# Reading a minibinder interface on an archaeal GHMP kinase domain protein

The target was a GHMP kinase N-terminal domain-containing protein from Archaea, and its sequence here may cover only one domain. The binder was an 80-residue minibinder.

Target sequence: MGILGKGTAHGACSLLHAAGLQMGASLALDLPVTVRLRDNPPKNEVEDPDELLPAVINAWQEFGHSLPKGDLHWMVNSKVPQRQGLKSSAAIAVAAIRALADATDTELEITQIIDMAVMAQRTSGVSITGSADDAWATATEGWKLVDPNVPAAEGVLLEGTGPISEEWYVLILLREERKERPDADSFAWHQQGFQQALNALQDGNELVCLTWNGRAMAGVLNDHIGRRLTNDAFVNGGRAAGITGSGNAIVIFTPSVSEPIYNRIKGWYESRAKDCELIETKVLNPPPVEESDNNE

Starting design: MKAIVKFDDLAIYRLDNGKPAMIDLELVSPGKYNVKIHLVNLDELGGSEEIFDEEIYIPDTVKTERLMEKLAKKVEEETS

Predicted structure:
Amino acid sequence: MGILGKGTAHGACSLLHAAGLQMGASLALDLPVTVRLRDNPPKNEVEDPDELLPAVINAWQEFGHSLPKGDLHWMVNSKVPQRQGLKSSAAIAVAAIRALADATDTELEITQIIDMAVMAQRTSGVSITGSADDAWATATEGWKLVDPNVPAAEGVLLEGTGPISEEWYVLILLREERKERPDADSFAWHQQGFQQALNALQDGNELVCLTWNGRAMAGVLNDHIGRRLTNDAFVNGGRAAGITGSGNAIVIFTPSVSEPIYNRIKGWYESRAKDCELIETKVLNPPPVEESDNNE
Amino acid sequence: MKAIVKFDDLAIYRLDNGKPAMIDLELVSPGKYNVKIHLVNLDELGGSEEIFDEEIYIPDTVKTERLMEKLAKKVEEETS
Repeated sequence: MGILGKGTAHGACSLLHAAGLQMGASLALDLPVTVRLRDNPPKNEVEDPDELLPAVINAWQEFGHSLPKGDLHWMVNSKVPQRQGLKSSAAIAVAAIRALADATDTELEITQIIDMAVMAQRTSGVSITGSADDAWATATEGWKLVDPNVPAAEGVLLEGTGPISEEWYVLILLREERKERPDADSFAWHQQGFQQALNALQDGNELVCLTWNGRAMAGVLNDHIGRRLTNDAFVNGGRAAGITGSGNAIVIFTPSVSEPIYNRIKGWYESRAKDCELIETKVLNPPPVEESDNNE
Repeated sequence: MKAIVKFDDLAIYRLDNGKPAMIDLELVSPGKYNVKIHLVNLDELGGSEEIFDEEIYIPDTVKTERLMEKLAKKVEEETS
């Protein structure tokens, strides 16, 4: 009688674009997504021009699961801006799969959720790379470096908790929505920048990784304005800045201990990038592993 | 002169005269870069002055990191 199931996920930003080196990493951000599955039409039908949600249904069935009875309708409530490189499609796919699992009392391993989300994104064509790192980051916390050419159970090459959320303000400069898909040959031209991003990530430096990746992506996208906008963050005291995903949003990290830097960066973009919107979020870190000898 | 930010294609140096200089090497095509240099006032919102904007060929044998250091020294000499 209405809602059959509910699933949640969240947005993410890029640490390493998968098309650069055929491995990708994305960092979980507190940009929540909730998907509800219904047996009757909602007041506002979800707009799904890329047919992602039908592709989720197909992936669900391809993995051997049955659908709920009746006509199925979706509700999507998302804080993830679309077509900005913040992993909106992966988040919606993960949340939709979780809604189906809830509606059918199906228990899923996380790797099954990831594999279905990857299939749905590739089938609908919404992902430039179809990388599994987006699905991992929208379904869990921290980040994972992922080989997209193997199943999720085998694909995690490296992982980390991300920058400590309490130590960083995370600002996202939302720009015009992406209009052009990157040229595959452009990634090859910028492979050295992606390699520097990977080297930084392997050294445990997520913020340097994000910065290298974002600068390489500015070149891939031929985005001279975006390059300048990332430079502006550093000029104003930011510690990391980069274009996320395939653009066009820019993610900026500033130290939480410095309110003056935070205010300077906000004031700069509000005065100099009036056509853009600035939003704030935070890194989603995994819960600390608690060591306790408390036996009762 | 001290580097505040340093990447192969972007550096910000604090010059001895107190104002930071930002040097940006934007790749245009193989071996060809747009080189832009700004003097920046980190104490004032919106304060910057572009002092160099040229397209330069940089051979593969030249490390951009060393080029940035040379550019920073030249900026320091010319703005002192």

All structures and outcomes below were computed, and none was checked by experiment.

The starting design laid its strands and loops across a helical face of the target. Binder residues V5, L10, I12, M22 and V40 covered the hydrophobic patch around target F234 and V235, while binder D9 and D24 formed salt bridges with target R215 and R227. One binder loop rested on target W212, and another reached toward target W268.

Each round made one swap in the incumbent, the best design up to that point.

## Round 1: E26K

Binder E26, on strand 3, hydrogen-bonded to target H224 and packed against H224 and R227. The E26K variant was predicted to bind the target about as well as the incumbent, which stayed.

Lysine kept the same contacts despite the reversed charge. This suggested that the position depended more on a long side chain with a polar tip than on a negative charge.

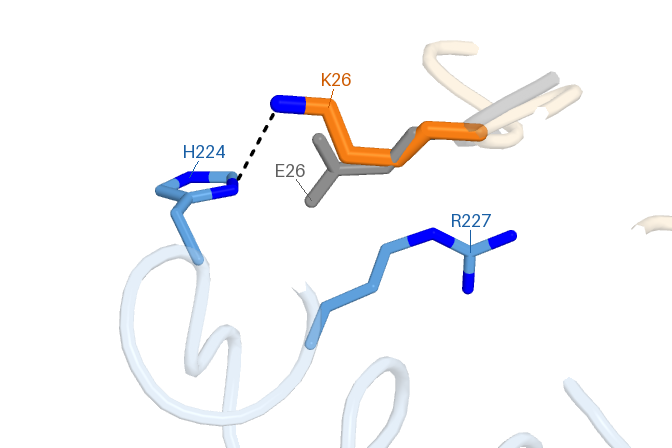
E26K beside target H224 and R227, with the old side chain in gray, the new one in orange and target residues in blue. Only one of the repeated predictions is pictured each time, with dashes for its possible hydrogen bonds; a bond that most other predictions lack is treated as absent in the text.

## Round 2: L10K

Binder L10, on strand 2, lay against target R215, N231 and F234. For L10K, predicted affinity was far lower than the incumbent's, and the swap was dropped.

The variant had no reliable placement on the target. Lysine probably suited the site poorly because it brought a positive charge next to R215 and removed a branched hydrophobic partner for F234.

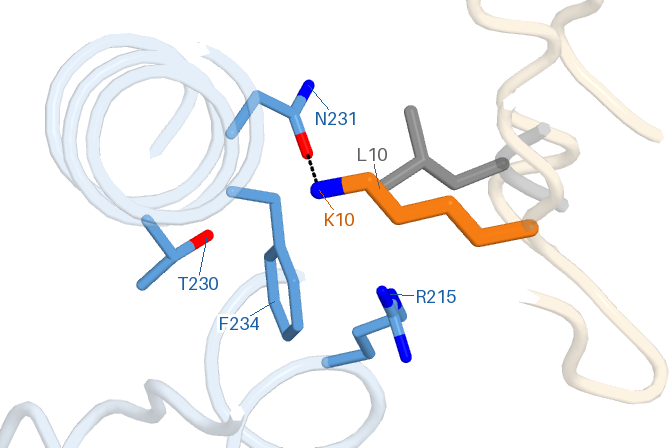
L10K with target R215, T230, N231 and F234.

## Round 3: F7M

Binder F7, in a loop, rested on target T211 and W212. The F7M variant was predicted to engage the target more strongly than the incumbent did, and it took over.

Methionine packed against target R215, which binder D9 stopped packing on in this model, and binder V40 gained contact with target W268. A flexible side chain may have settled along the arginine more easily than a rigid ring could.

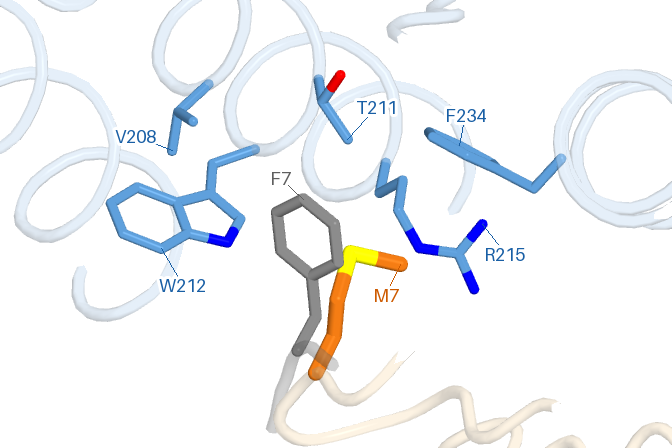
F7M with target V208, T211, W212, R215 and F234.

## Round 4: L45P

Binder L45, in another loop, touched target G267. With L45P, predicted affinity rose far above the incumbent's, so the proline was carried forward alongside M7.

The backbone of P45 hydrogen-bonded to target S271. Binder M22 gained packing on target R228, while binder L42 lost its backbone hydrogen bond to target R264. Proline restricts backbone rotation and may have held the loop in a shape that fitted this surface.

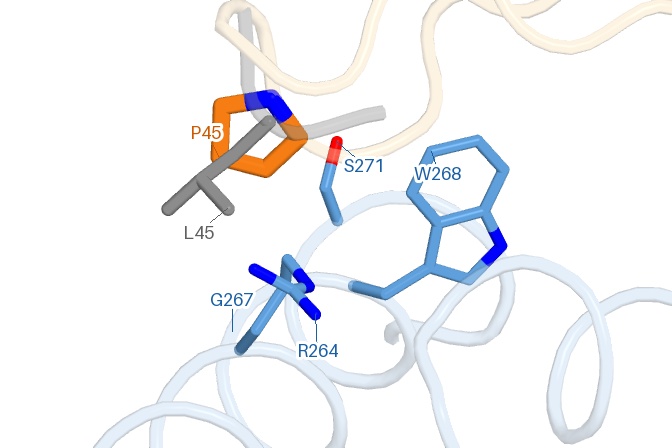
L45P with target R264, G267, W268 and S271.

## Round 5: E26D

In the incumbent, binder E26 hydrogen-bonded to target H224 and leaned on R227. When E26D was introduced, the predicted complex was far weaker, and glutamate stayed.

No dependable binding arrangement emerged. Aspartate keeps the charge but is one carbon shorter. Since lysine had been tolerated, the likeliest explanation was that this position needed enough length to reach H224.

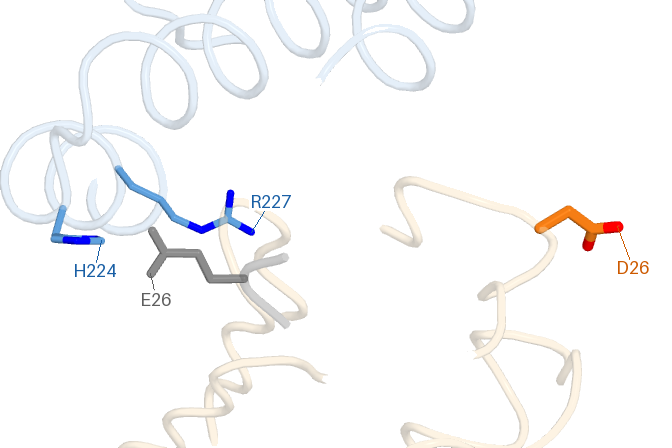
E26D laid onto the earlier design's pose, with target H224 and R227.

## Round 6: G47E

Binder G47, in the same loop as P45, only grazed target W268. The G47E variant was predicted to bind far worse and was set aside.

Glutamate also made only marginal contact with W268. Binder P45 gained packing on that tryptophan, and binder M22 lost target V235. These contacts did little to explain so large a drop, though the loop may have needed a backbone shape that glycine adopts easily.

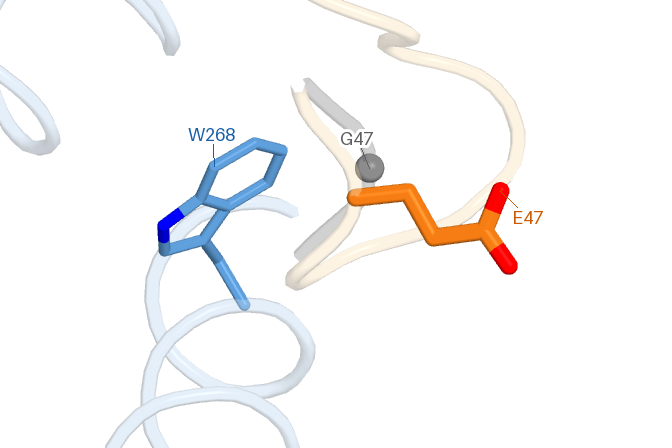
G47E with target W268.

## Round 7: D9W

Binder D9, a loop residue, packed on target W212 and R215 and formed salt bridges with R215 and R227. Predicted affinity for D9W was far below the incumbent's, so aspartate was retained.

The variant could not be positioned with confidence. Losing the negative charge beside the arginines was a likely cause, and the bulky ring may have added crowding.

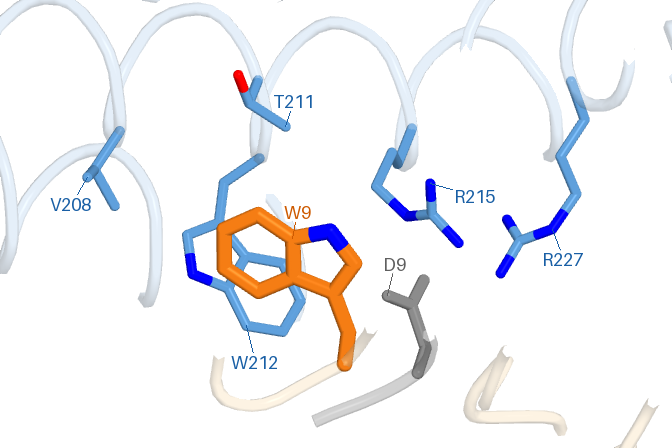
D9W with target V208, T211, W212, R215 and R227.

## Round 8: V40N

Binder V40, on strand 4, sat against target V235 and W268. The V40N variant was predicted to engage the target far less strongly, and the incumbent stood.

Asparagine kept V235 but lost W268, and binder M22 and H38 both lost contact with target R228. A polar amide was probably a poor match for these hydrophobic neighbors, and the disturbance appeared to spread across the sheet.

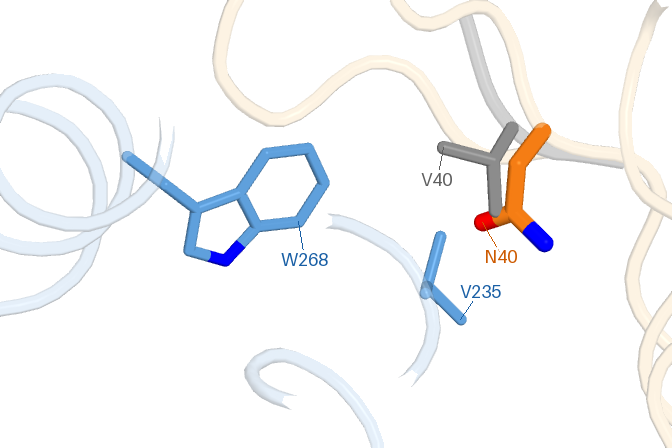
V40N with target V235 and W268.

## Round 9: H38G

Binder H38, also on strand 4, packed on target R228 and hydrogen-bonded to it. With H38G, predicted affinity sank far below the incumbent's, and the swap was discarded.

Glycine made no lasting contact. Binder L27 picked up target H190, but binder M7, M22 and P45 lost their links to target R215, R228 and S271, respectively. Removing the hydrogen-bonding ring probably loosened the fit, and glycine may also have destabilized the strand.

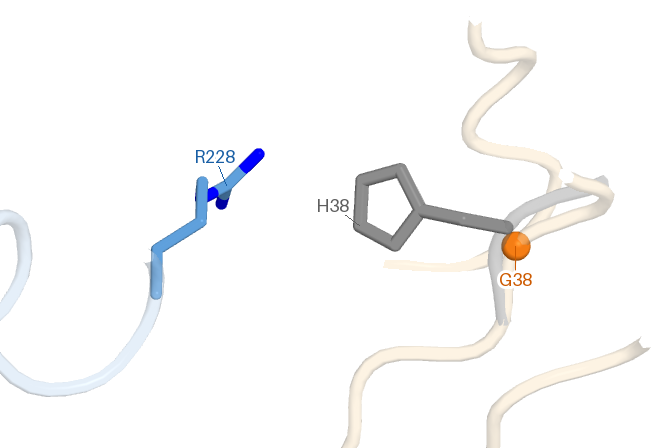
H38G with target R228.

## Round 10: L42F

Binder L42, in a loop, brushed target V235, N236 and R264. When L42F was introduced, the predicted complex was weaker, so leucine remained.

Phenylalanine packed on target R264 and W268, but binder M22 lost target V235. The larger ring may have made its new contacts at the expense of the neighboring fit.

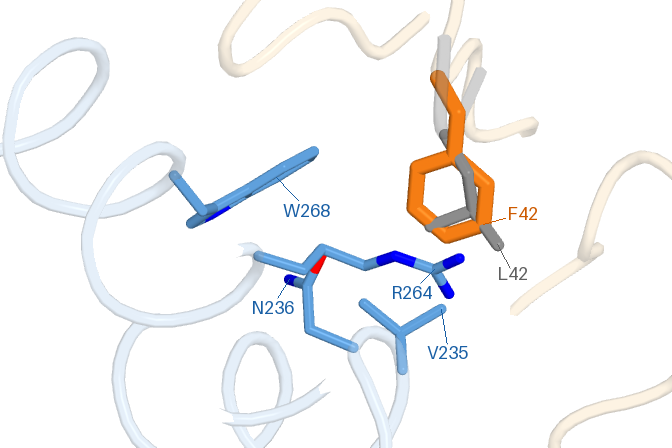
L42F with target V235, N236, R264 and W268.

## Round 11: D24I

Binder D24, on strand 3, formed salt bridges with target R215 and R227, packed on R227 and hydrogen-bonded to N231. The D24I variant was predicted to bind far worse and was not kept.

Isoleucine merely packed on N231, and the binder shifted. Binder I4 met target R239, and binder V5 and M22 met target F234. Meanwhile binder D8, D9 and L10 lost contacts with target Q196, W212 and N231, respectively. The carboxylate had probably anchored the sheet through polar interactions that isoleucine cannot make.

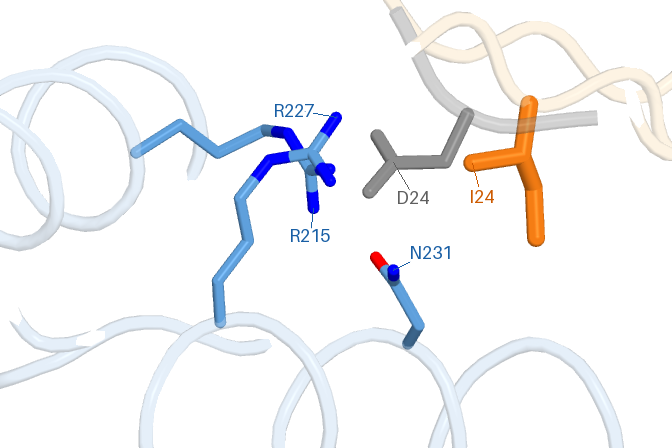
D24I with target R215, R227 and N231.

## Round 12: H38F

Binder H38 still provided packing and a hydrogen bond at target R228. Predicted affinity for H38F was far lower than the incumbent's, and histidine stayed.

Phenylalanine preserved the packing but not the hydrogen bond. Binder D9 gained a backbone hydrogen bond to target R227 and binder E26 gained packing on target H224, while binder M22 lost target V235. Together with the glycine result, this suggested that histidine's polar ring mattered beyond simply filling space.

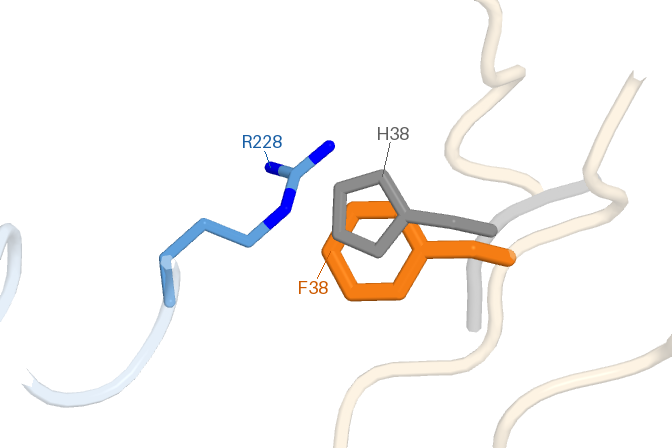
H38F with target R228.

## Round 13: D9N

Binder D9 lay on target W212 and R215 and paired its charge with R215 and R227. The D9N variant was predicted to engage the target far less strongly, and it was dropped.

Asparagine still packed on W212 and hydrogen-bonded to R215 through side chain and backbone, but the salt bridges were gone. Binder V5 gained target F234, and binder G46 lost its backbone hydrogen bond to target R272. Because asparagine is close to aspartate in size, missing charge was the simplest explanation for both swaps at this position.

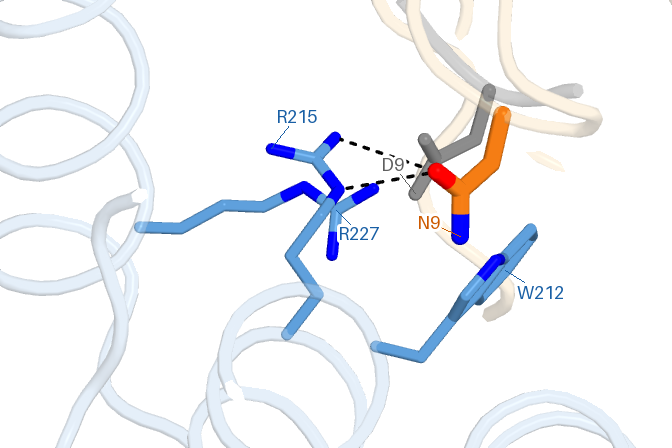
D9N with target W212, R215 and R227.

## Round 14: L25M

Binder L25, on strand 3, hydrogen-bonded to target R227 through its backbone. With L25M, predicted affinity stayed about level, and the incumbent was retained.

Methionine kept that bond, and binder D9 added a backbone hydrogen bond to the same arginine. The side chain probably mattered little because the contact came from the main chain.

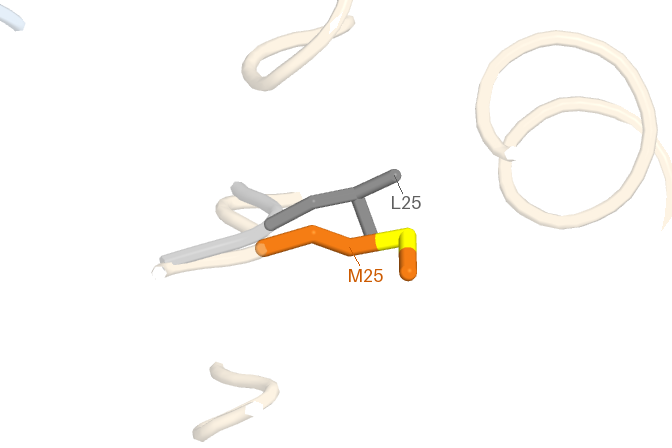
L25M, with no target residue close enough to be drawn.

## The overall best design

The best design carried F7M and L45P. Its interface was modelled with confidence, and it was predicted to bind far better than the starting design.

Final design: MKAIVKMDDLAIYRLDNGKPAMIDLELVSPGKYNVKIHLVNLDEPGGSEEIFDEEIYIPDTVKTERLMEKLAKKVEEETS

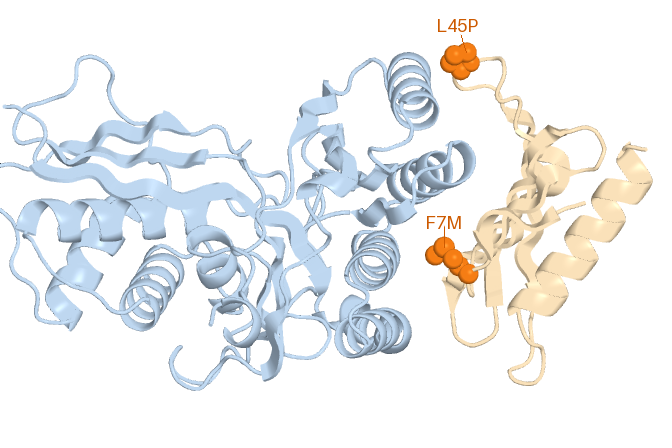
The whole final complex, with the target in pale blue, the binder in pale orange and side chains that differ from the start as orange spheres.

## What this target wants from a binder

The predictions favored aspartates at binder positions 9 and 24, facing target R215 and R227. They also favored histidine at binder position 38, against target R228, and a long polar side chain at position 26, reaching target H224.

Around target F234, V235 and W268, the favored surface was hydrophobic. Binder L10 and V40 were sensitive to polar replacements, while I12 and M22 contributed packing but were never varied. In the binder's loops, the predictions preferred methionine at 7, leucine at 42, proline at 45 and glycine at 47. Position 25, which made its contact through the backbone, accepted either leucine or methionine.

The predictions argued against neutralizing D9 or D24, shortening E26, giving up the hydrogen bond from H38, putting charge or polarity into the hydrophobic patch, and adding bulk at position 42 or 47.